Scientist: The target is a DUF6285 domain-containing protein from Pseudomonadota.

Target sequence: MINQPDGAALLDVARRTLMEQLLPVLPPDEAYAARMVARAMGIAARELQQGPAYHTDTASAIARFLQQAGLGDLPADERTLDRLIRERRLSEQDQPALAELLMALTRRKLALSNPRFPS

Starting minibinder: MREDRIRVLYDDERGKFVLYEADDGTLYEFFFRARTGRLIGAFKLGSDSPRVDLSDRPEVQKAFREMLREYLQ

Computed backbone of the complex, before any changes:
């Protein structure tokens, strides 16, 4: 097994160096900025690690919803959902399934953006 | 009437999930903790970066509070 650093691993090393070695010696205003930088690094690392799986899972879930709504010819992405919702093209029968889909997608987004998101 | 810009998709023990159409047409996905009403996630549906949590941005916090004040009173 070859263990190669990737972008996510590099970001994690940088985040830990910032938090463990630099943050303790910074004044309060700079410490706050450093914590925000470290948070951004954590988010980016999770996105690099989980982004491909997130996109695949999102596309599959959207495709199933669109097929059930009789719109299976449309692209299975969030832009399509956005347009359909804004243009009021989804029936009342589709609303419960749409709500469940959007909730599931949002929970995945929260897991990517907040590592302490309670389950 | 502005109630059709706010769609509460869930309001139960799992949390409260609100779809909000801002004046510029942006659809925000707001998710917040059921018992406290604290906003714990905000995203833009269909954007180039739909996974970016916007809840800490001042303009999003302001829009969320304005939405609550206007439609949940």
């Amino acid at each position: 097994m070859i263990n190669q650093p990737d972008g996510a691993a590099l970001l994690d090393v940088a985040r830990r160096t910032l938090m463990e070695q630099l943050l303790p010696v910074l004044p309060p205003d700079e410490a706050y900025a450093a914590r925000m930088v470290a948070r951004a690094m954590g988010i980016a690392a999770r996105e690099l690690q989980q982004g491909p799986a997130y996109h695949t899972d999102t596309a599959s879930a959207i495709a199933r919803f669109l097929q059930q709504a009789g719109l299976g010819d449309l692209p299975a992405d969030e832009r399509t959902l956005d347009r359909l919702i804004r243009e009021r093209r989804l029936s009342e029968q589709d609303q419960p399934a749409l709500a469940e889909l959007l909730m599931a997608l949002t929970r995945r987004k929260l897991a990517l953006s907040n590592p302490r998101f309670p389950s | 009437m502005r109630e059709d810009r706010i769609r509460v998709l869930y309001d139960d023990e799992r949390g409260k999930f609100v779809l909000y159409e801002a004046d510029d047409g942006t659809l925000y996905e707001f998710f917040f903790r059921a018992r406290t009403g604290r906003l714990i996630g905000a995203f833009k549906l269909g954007s180039d970066s739909p996974r970016v949590d916007l809840s800490d941005r001042p303009e999003v916090q302001k829009a969320f509070r304005e939405m609550l004040r206007e439609y949940l009173q």

Colleague: Every structure and binding effect here is a computed prediction, not a measurement.

Scientist: The first candidate is L45->F, in a binder loop where leucine rests against the target's E78 and D82. What happens?

Colleague: It is predicted to bind worse, so leucine stays. The complex has no reliable arrangement, but the ring may be too bulky.

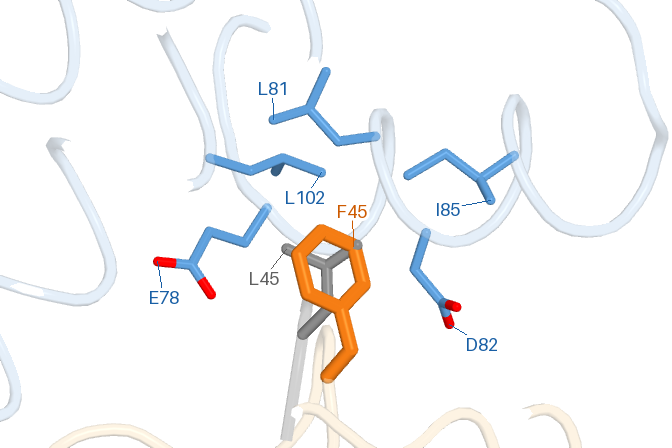
Binder L45->F near target E78, D82 and L102, with the old side chain gray, the new one orange and target residues blue. Here and below, any dashes link polar atoms that lie close in one sampled model; the text counts only contacts that most of the models share.

Scientist: And L45->I, against those same target residues?

Colleague: That is predicted to be harmful, and its placement is uncertain. Isoleucine is leucine's size but branches nearer the backbone, so shape probably matters.

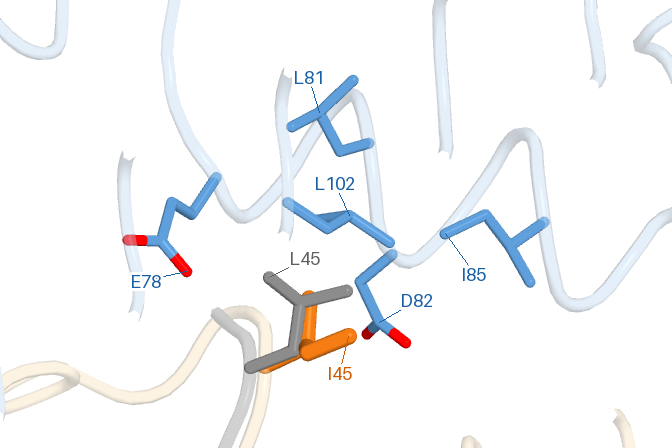
Binder L45->I near target E78, D82 and L102.

Scientist: What about G15->Y, at a binder strand position with no steady target contact?

Colleague: It is expected to be a stronger binder and becomes the best design so far. Tyrosine meets the target's F117, although binder Y10 loses target A99 and E100. The aromatic pairing likely outweighs that loss.

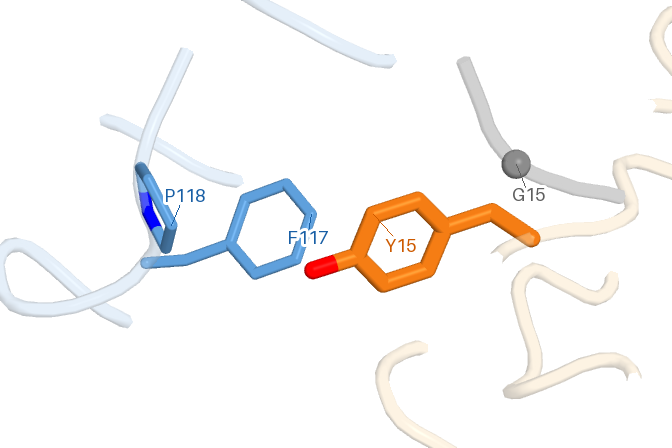
Binder G15->Y near target F117 and P118.

Scientist: In this design, binder L45 touches target E78, L81, D82 and L102. What does L45->Q do?

Colleague: It is predicted to destabilize the complex greatly, leaving no dependable structure. A polar amide presumably suits the target's leucines poorly.

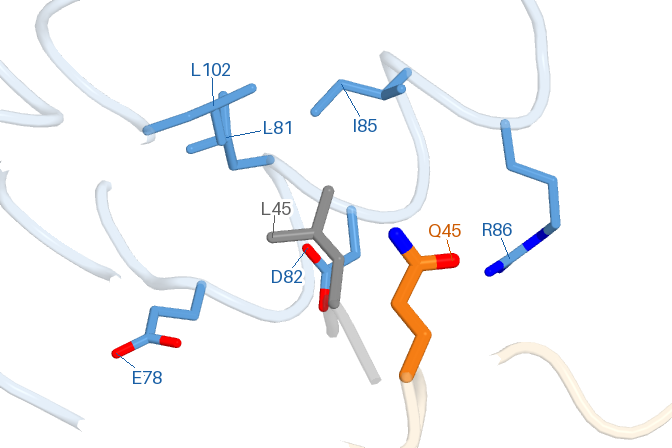
Binder L45->Q near target E78, L81, D82 and L102.

Scientist: Binder loop residue R51 forms a salt bridge with target E47 and touches Y54, K109 and L112. How about R51->K?

Colleague: It is predicted to be harmless but no better, so it isn't kept. Lysine retains the bridge and the Y54 and L112 contacts, which may explain the similarity.

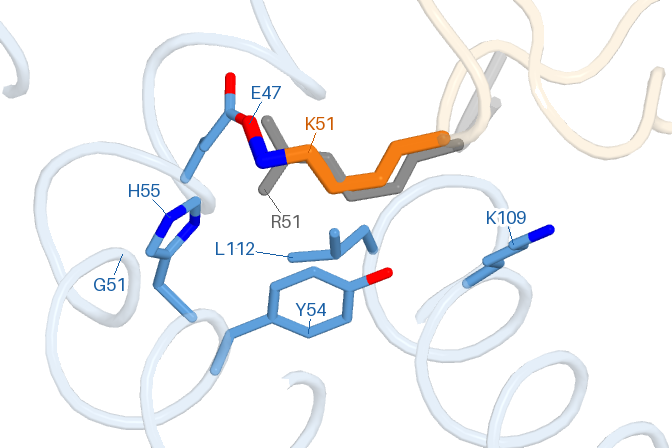
Binder R51->K near target E47, Y54, K109 and L112.

Scientist: What if binder L45, beside target E78, L81, D82 and L102, takes the substitution L45->M?

Colleague: The prediction is a weaker binder, with unresolved contacts. Aromatic, differently branched, polar and flexible replacements all fall short, suggesting a preference for leucine's particular shape.

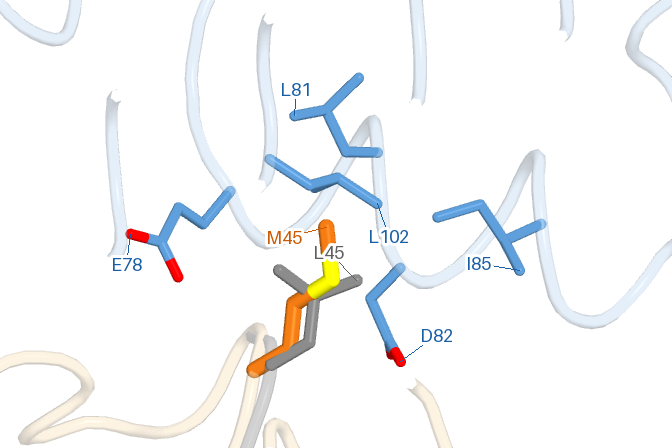
Binder L45->M near target E78, L81, D82 and L102.

Scientist: And R51->N, replacing the binder arginine that pairs with target E47?

Colleague: It is predicted to bind far better and is carried forward. Asparagine hydrogen-bonds to target E47 and Y54 and touches L112, while binder D53 gains a salt bridge to target R39. A short, neutral side chain may seat this loop better than either long, positive one.

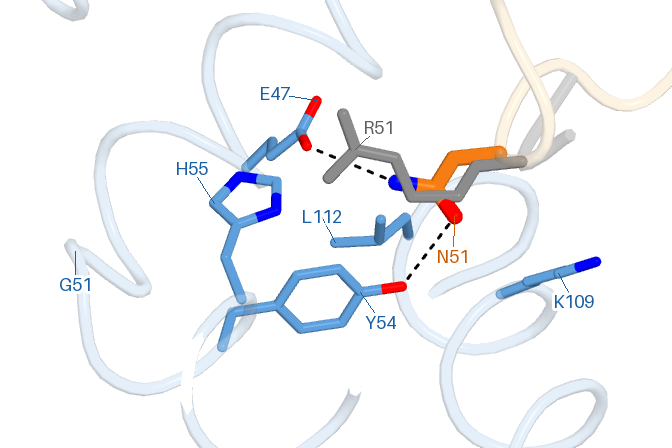
Binder R51->N near target E47, Y54 and L112.

Scientist: Binder strand residue L19 lies against target I85. How does L19->Y fare?

Colleague: It is predicted to be very harmful. The binder's position becomes uncertain, so I can only suggest that tyrosine crowds the target helix.

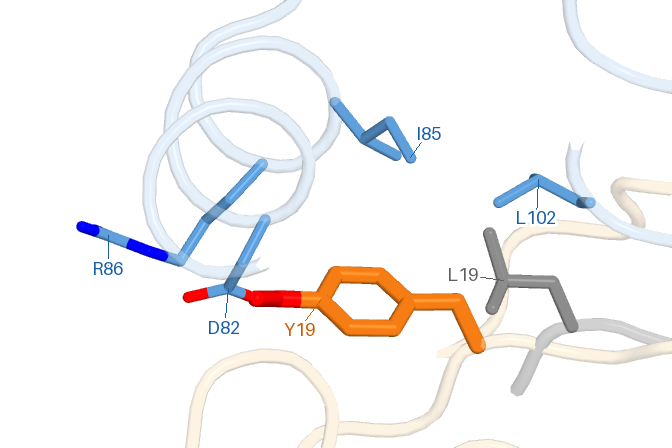
Binder L19->Y near target I85 and L102.

Scientist: What about D4->E, where the binder's loop aspartate only grazes target R88?

Colleague: Predicted binding is about the same, so aspartate stays. Glutamate also just brushes R88, probably too peripherally to matter. Binder R7 gains a hydrogen bond to target Q95 without evident benefit.

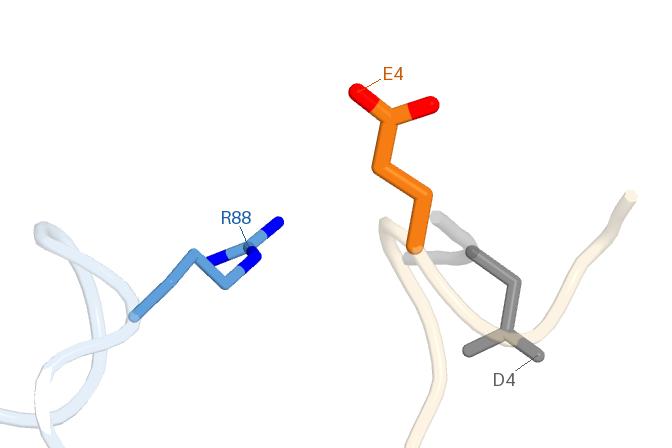
Binder D4->E near target R88.

Scientist: The backbone of binder loop residue G46 hydrogen-bonds to target E78. What comes of G46->Y?

Colleague: It is expected to be a much weaker binder. Tyrosine reaches target R79 and D82, but the backbone bond goes, along with binder L45's contact with E78 and binder D48's salt bridge to R79. Glycine probably lets this loop sit close.

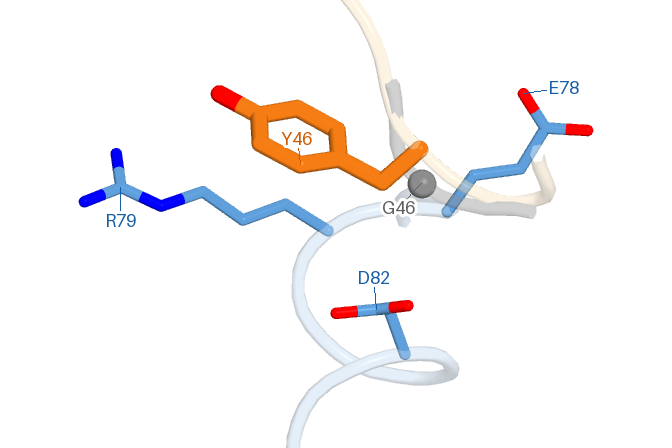
Binder G46->Y near target E78, R79 and D82.

Scientist: Binder strand residue F17 covers target L102, M103 and T106. What does F17->V change?

Colleague: It is predicted to destabilize the complex. Valine reaches only M103, likely leaving this largely nonpolar patch underfilled.

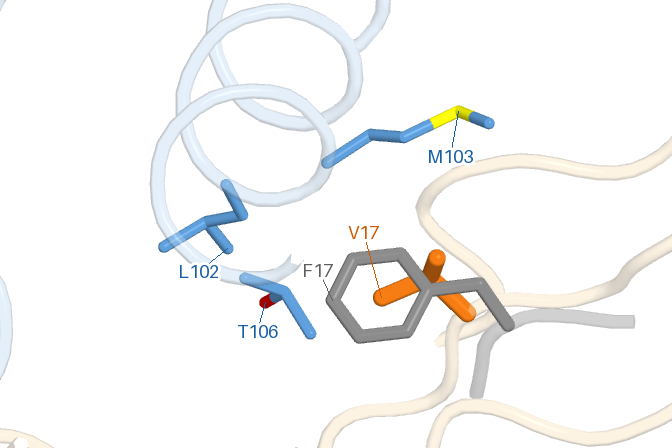
Binder F17->V near target L102, M103 and T106.

Scientist: Binder loop residue P50 touches target E78, and its backbone hydrogen-bonds to target K109. And P50->D?

Colleague: That is predicted to bind far worse, with no trustworthy geometry. It may both loosen the loop and bring a repelling charge toward E78.

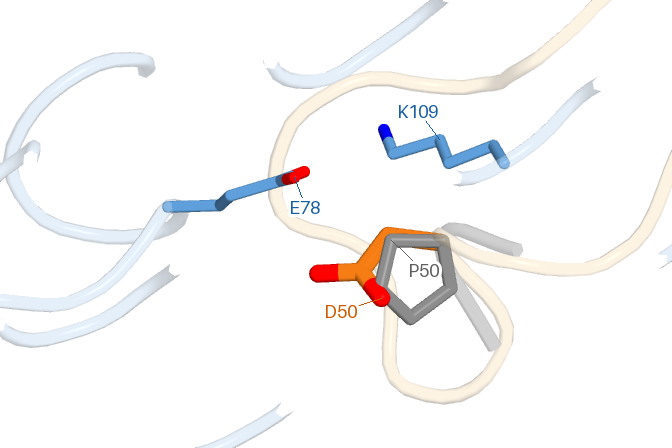
Binder P50->D near target E78 and K109.

Scientist: V52, in the same binder loop, has no consistent target contact. What about V52->L?

Colleague: It is predicted to be very helpful, making it the best design so far. Leucine reaches target A40. Binder D53 gains a backbone hydrogen bond to target R39, binder D56 a salt bridge to it, and binder P58 a contact with target Y32. The longer side chain seems to anchor this whole stretch.

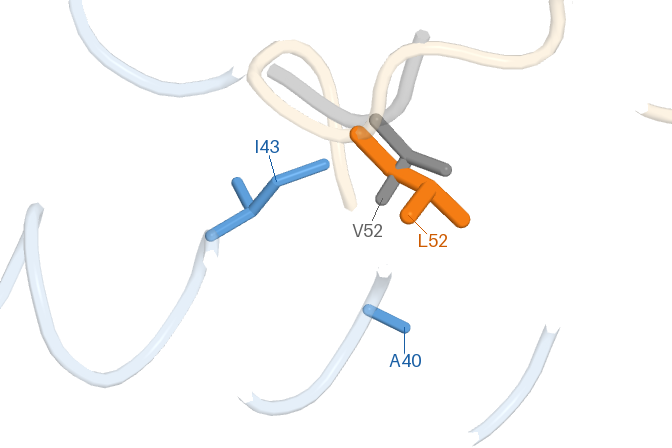
Binder V52->L near target A40 and I43.

Scientist: Binder strand residue E21 makes a salt bridge with target R88. How does E21->Q compare?

Colleague: It is predicted to be neutral and isn't adopted. Glutamine only skims target R86, while binder G25 gains a backbone hydrogen bond to that residue. Either this compensates or the bridge contributes little.

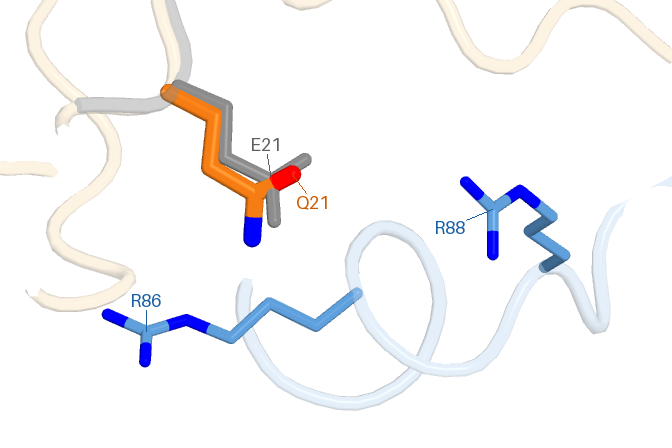
Binder E21->Q near target R86 and R88.

Scientist: Binder strand residue E29 pairs with target K109 but lies near the like-charged target E78. What happens with E29->L?

Colleague: The complex is predicted to be strongly destabilized. Leucine touches K109 but cannot form the bridge. Neighbors shift too: binder F17 trades target L102 for L110, and binder F31 loses target M103. The bridge probably matters more than the nearby repulsion.

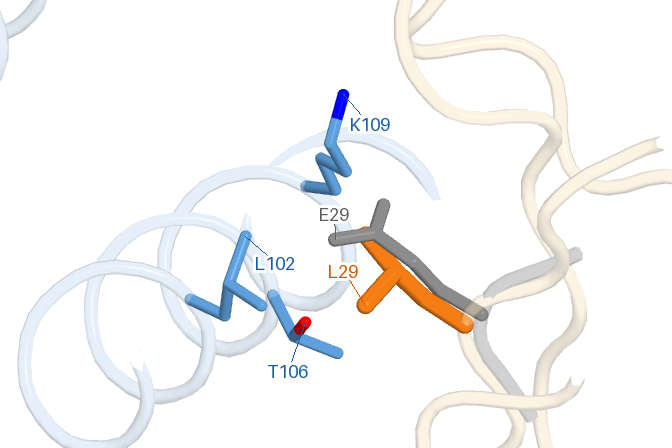
Binder E29->L near target L102, T106 and K109.

Scientist: Now that the binder carries L52, what does G46->Y do to the glycine bonded to target E78?

Colleague: It is predicted to bind worse, though by a smaller margin than before. Tyrosine again meets target R79 and D82 and gives up the backbone bond, apparently a poor exchange in either design.

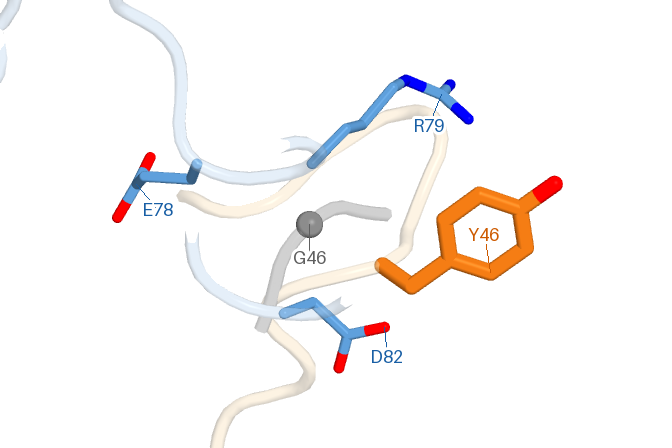
Binder G46->Y near target E78, R79 and D82.

Scientist: Binder loop residue D53 holds target R39 through a salt bridge and a backbone hydrogen bond, and also bonds to target S113. What about D53->G?

Colleague: Expect a far weaker binder. Glycine keeps no steady contact, binder P50 loses target E78 and K109, and binder N51 loses its hydrogen bond to target E47. Despite new contacts elsewhere, the loop seems to need aspartate to hold it in place.

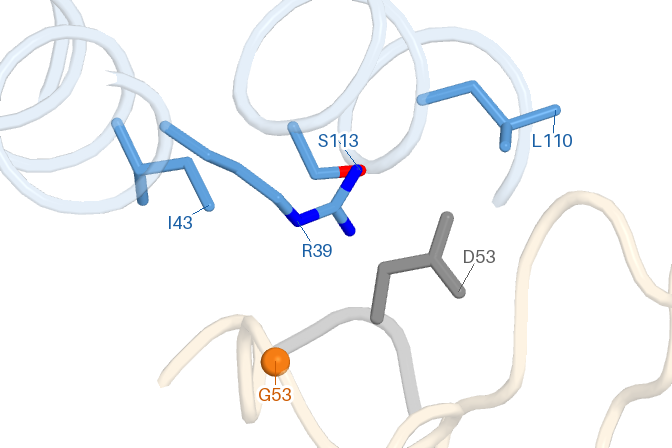
Binder D53->G near target R39 and S113.

Scientist: Binder strand residue I40 leans on target F117. And I40->V?

Colleague: It is predicted to be harmless, without a gain, so isoleucine stays. Valine still touches F117, suggesting the extra carbon is dispensable.

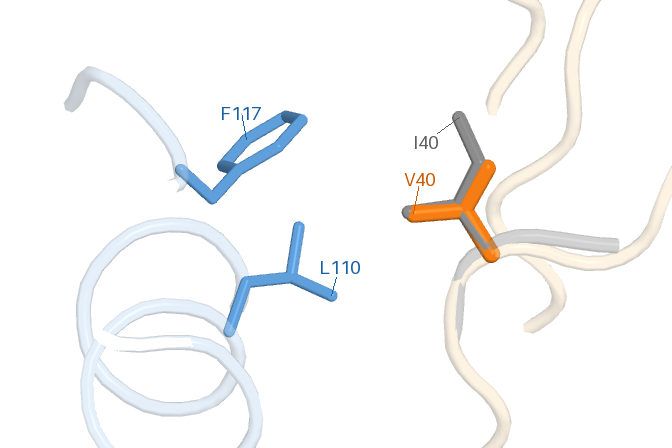
Binder I40->V near target L110 and F117.

Scientist: What does E29->I do to the binder glutamate between target K109 and E78?

Colleague: It is predicted to be very harmful. Isoleucine touches target T106, the K109 bridge disappears, and binder F17 and F31 shift as they do with leucine. Both nonpolar replacements point to the charge pair aligning the strands on the target.

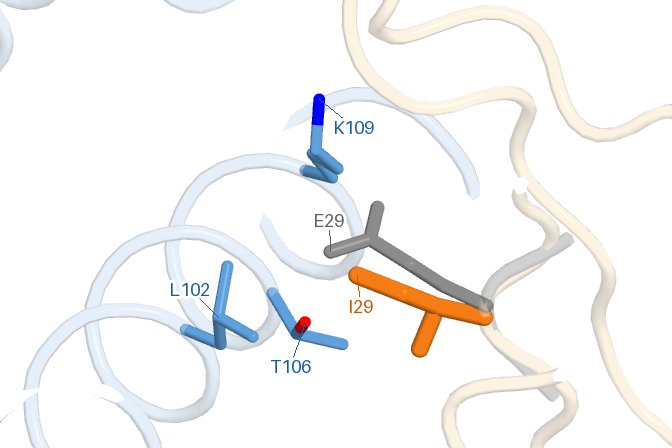
Binder E29->I near target L102, T106 and K109.

Scientist: Which design is best overall?

Colleague: The one combining G15->Y, R51->N and V52->L. It has a confidently modelled interface and is predicted to bind far better than the start.

Its sequence is: MREDRIRVLYDDERYKFVLYEADDGTLYEFFFRARTGRLIGAFKLGSDSPNLDLSDRPEVQKAFREMLREYLQ

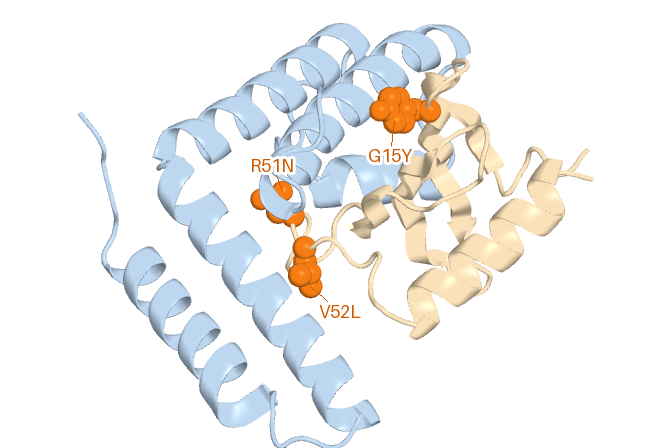
The final complex, with the target pale blue, the binder pale orange and side chains that differ from the start as orange spheres.

Scientist: So what does this target want from a binder?

Colleague: The predictions favor nonpolar strand residues over its helices: a large side chain like F17 on target L102, M103 and T106, and L19 on target I85. Aromatic Y15 suits target F117, while binder position 40 accepts isoleucine or valine. Binder E29 supplies a negative charge for target K109.

In the binder's long loop, they favor L45 and G46 beside target E78, followed by rigid P50. Then come a short amide, N51, for target E47 and Y54, L52 to reach target A40, and acidic D53 for target R39 and S113. Binder positions 4 and 21 tolerate the conservative changes tried.

They argue against tyrosine at binder positions 19 and 46, shrinking F17, replacing L45, putting an acid at 50, or removing the charge of E29 or the side chain of D53.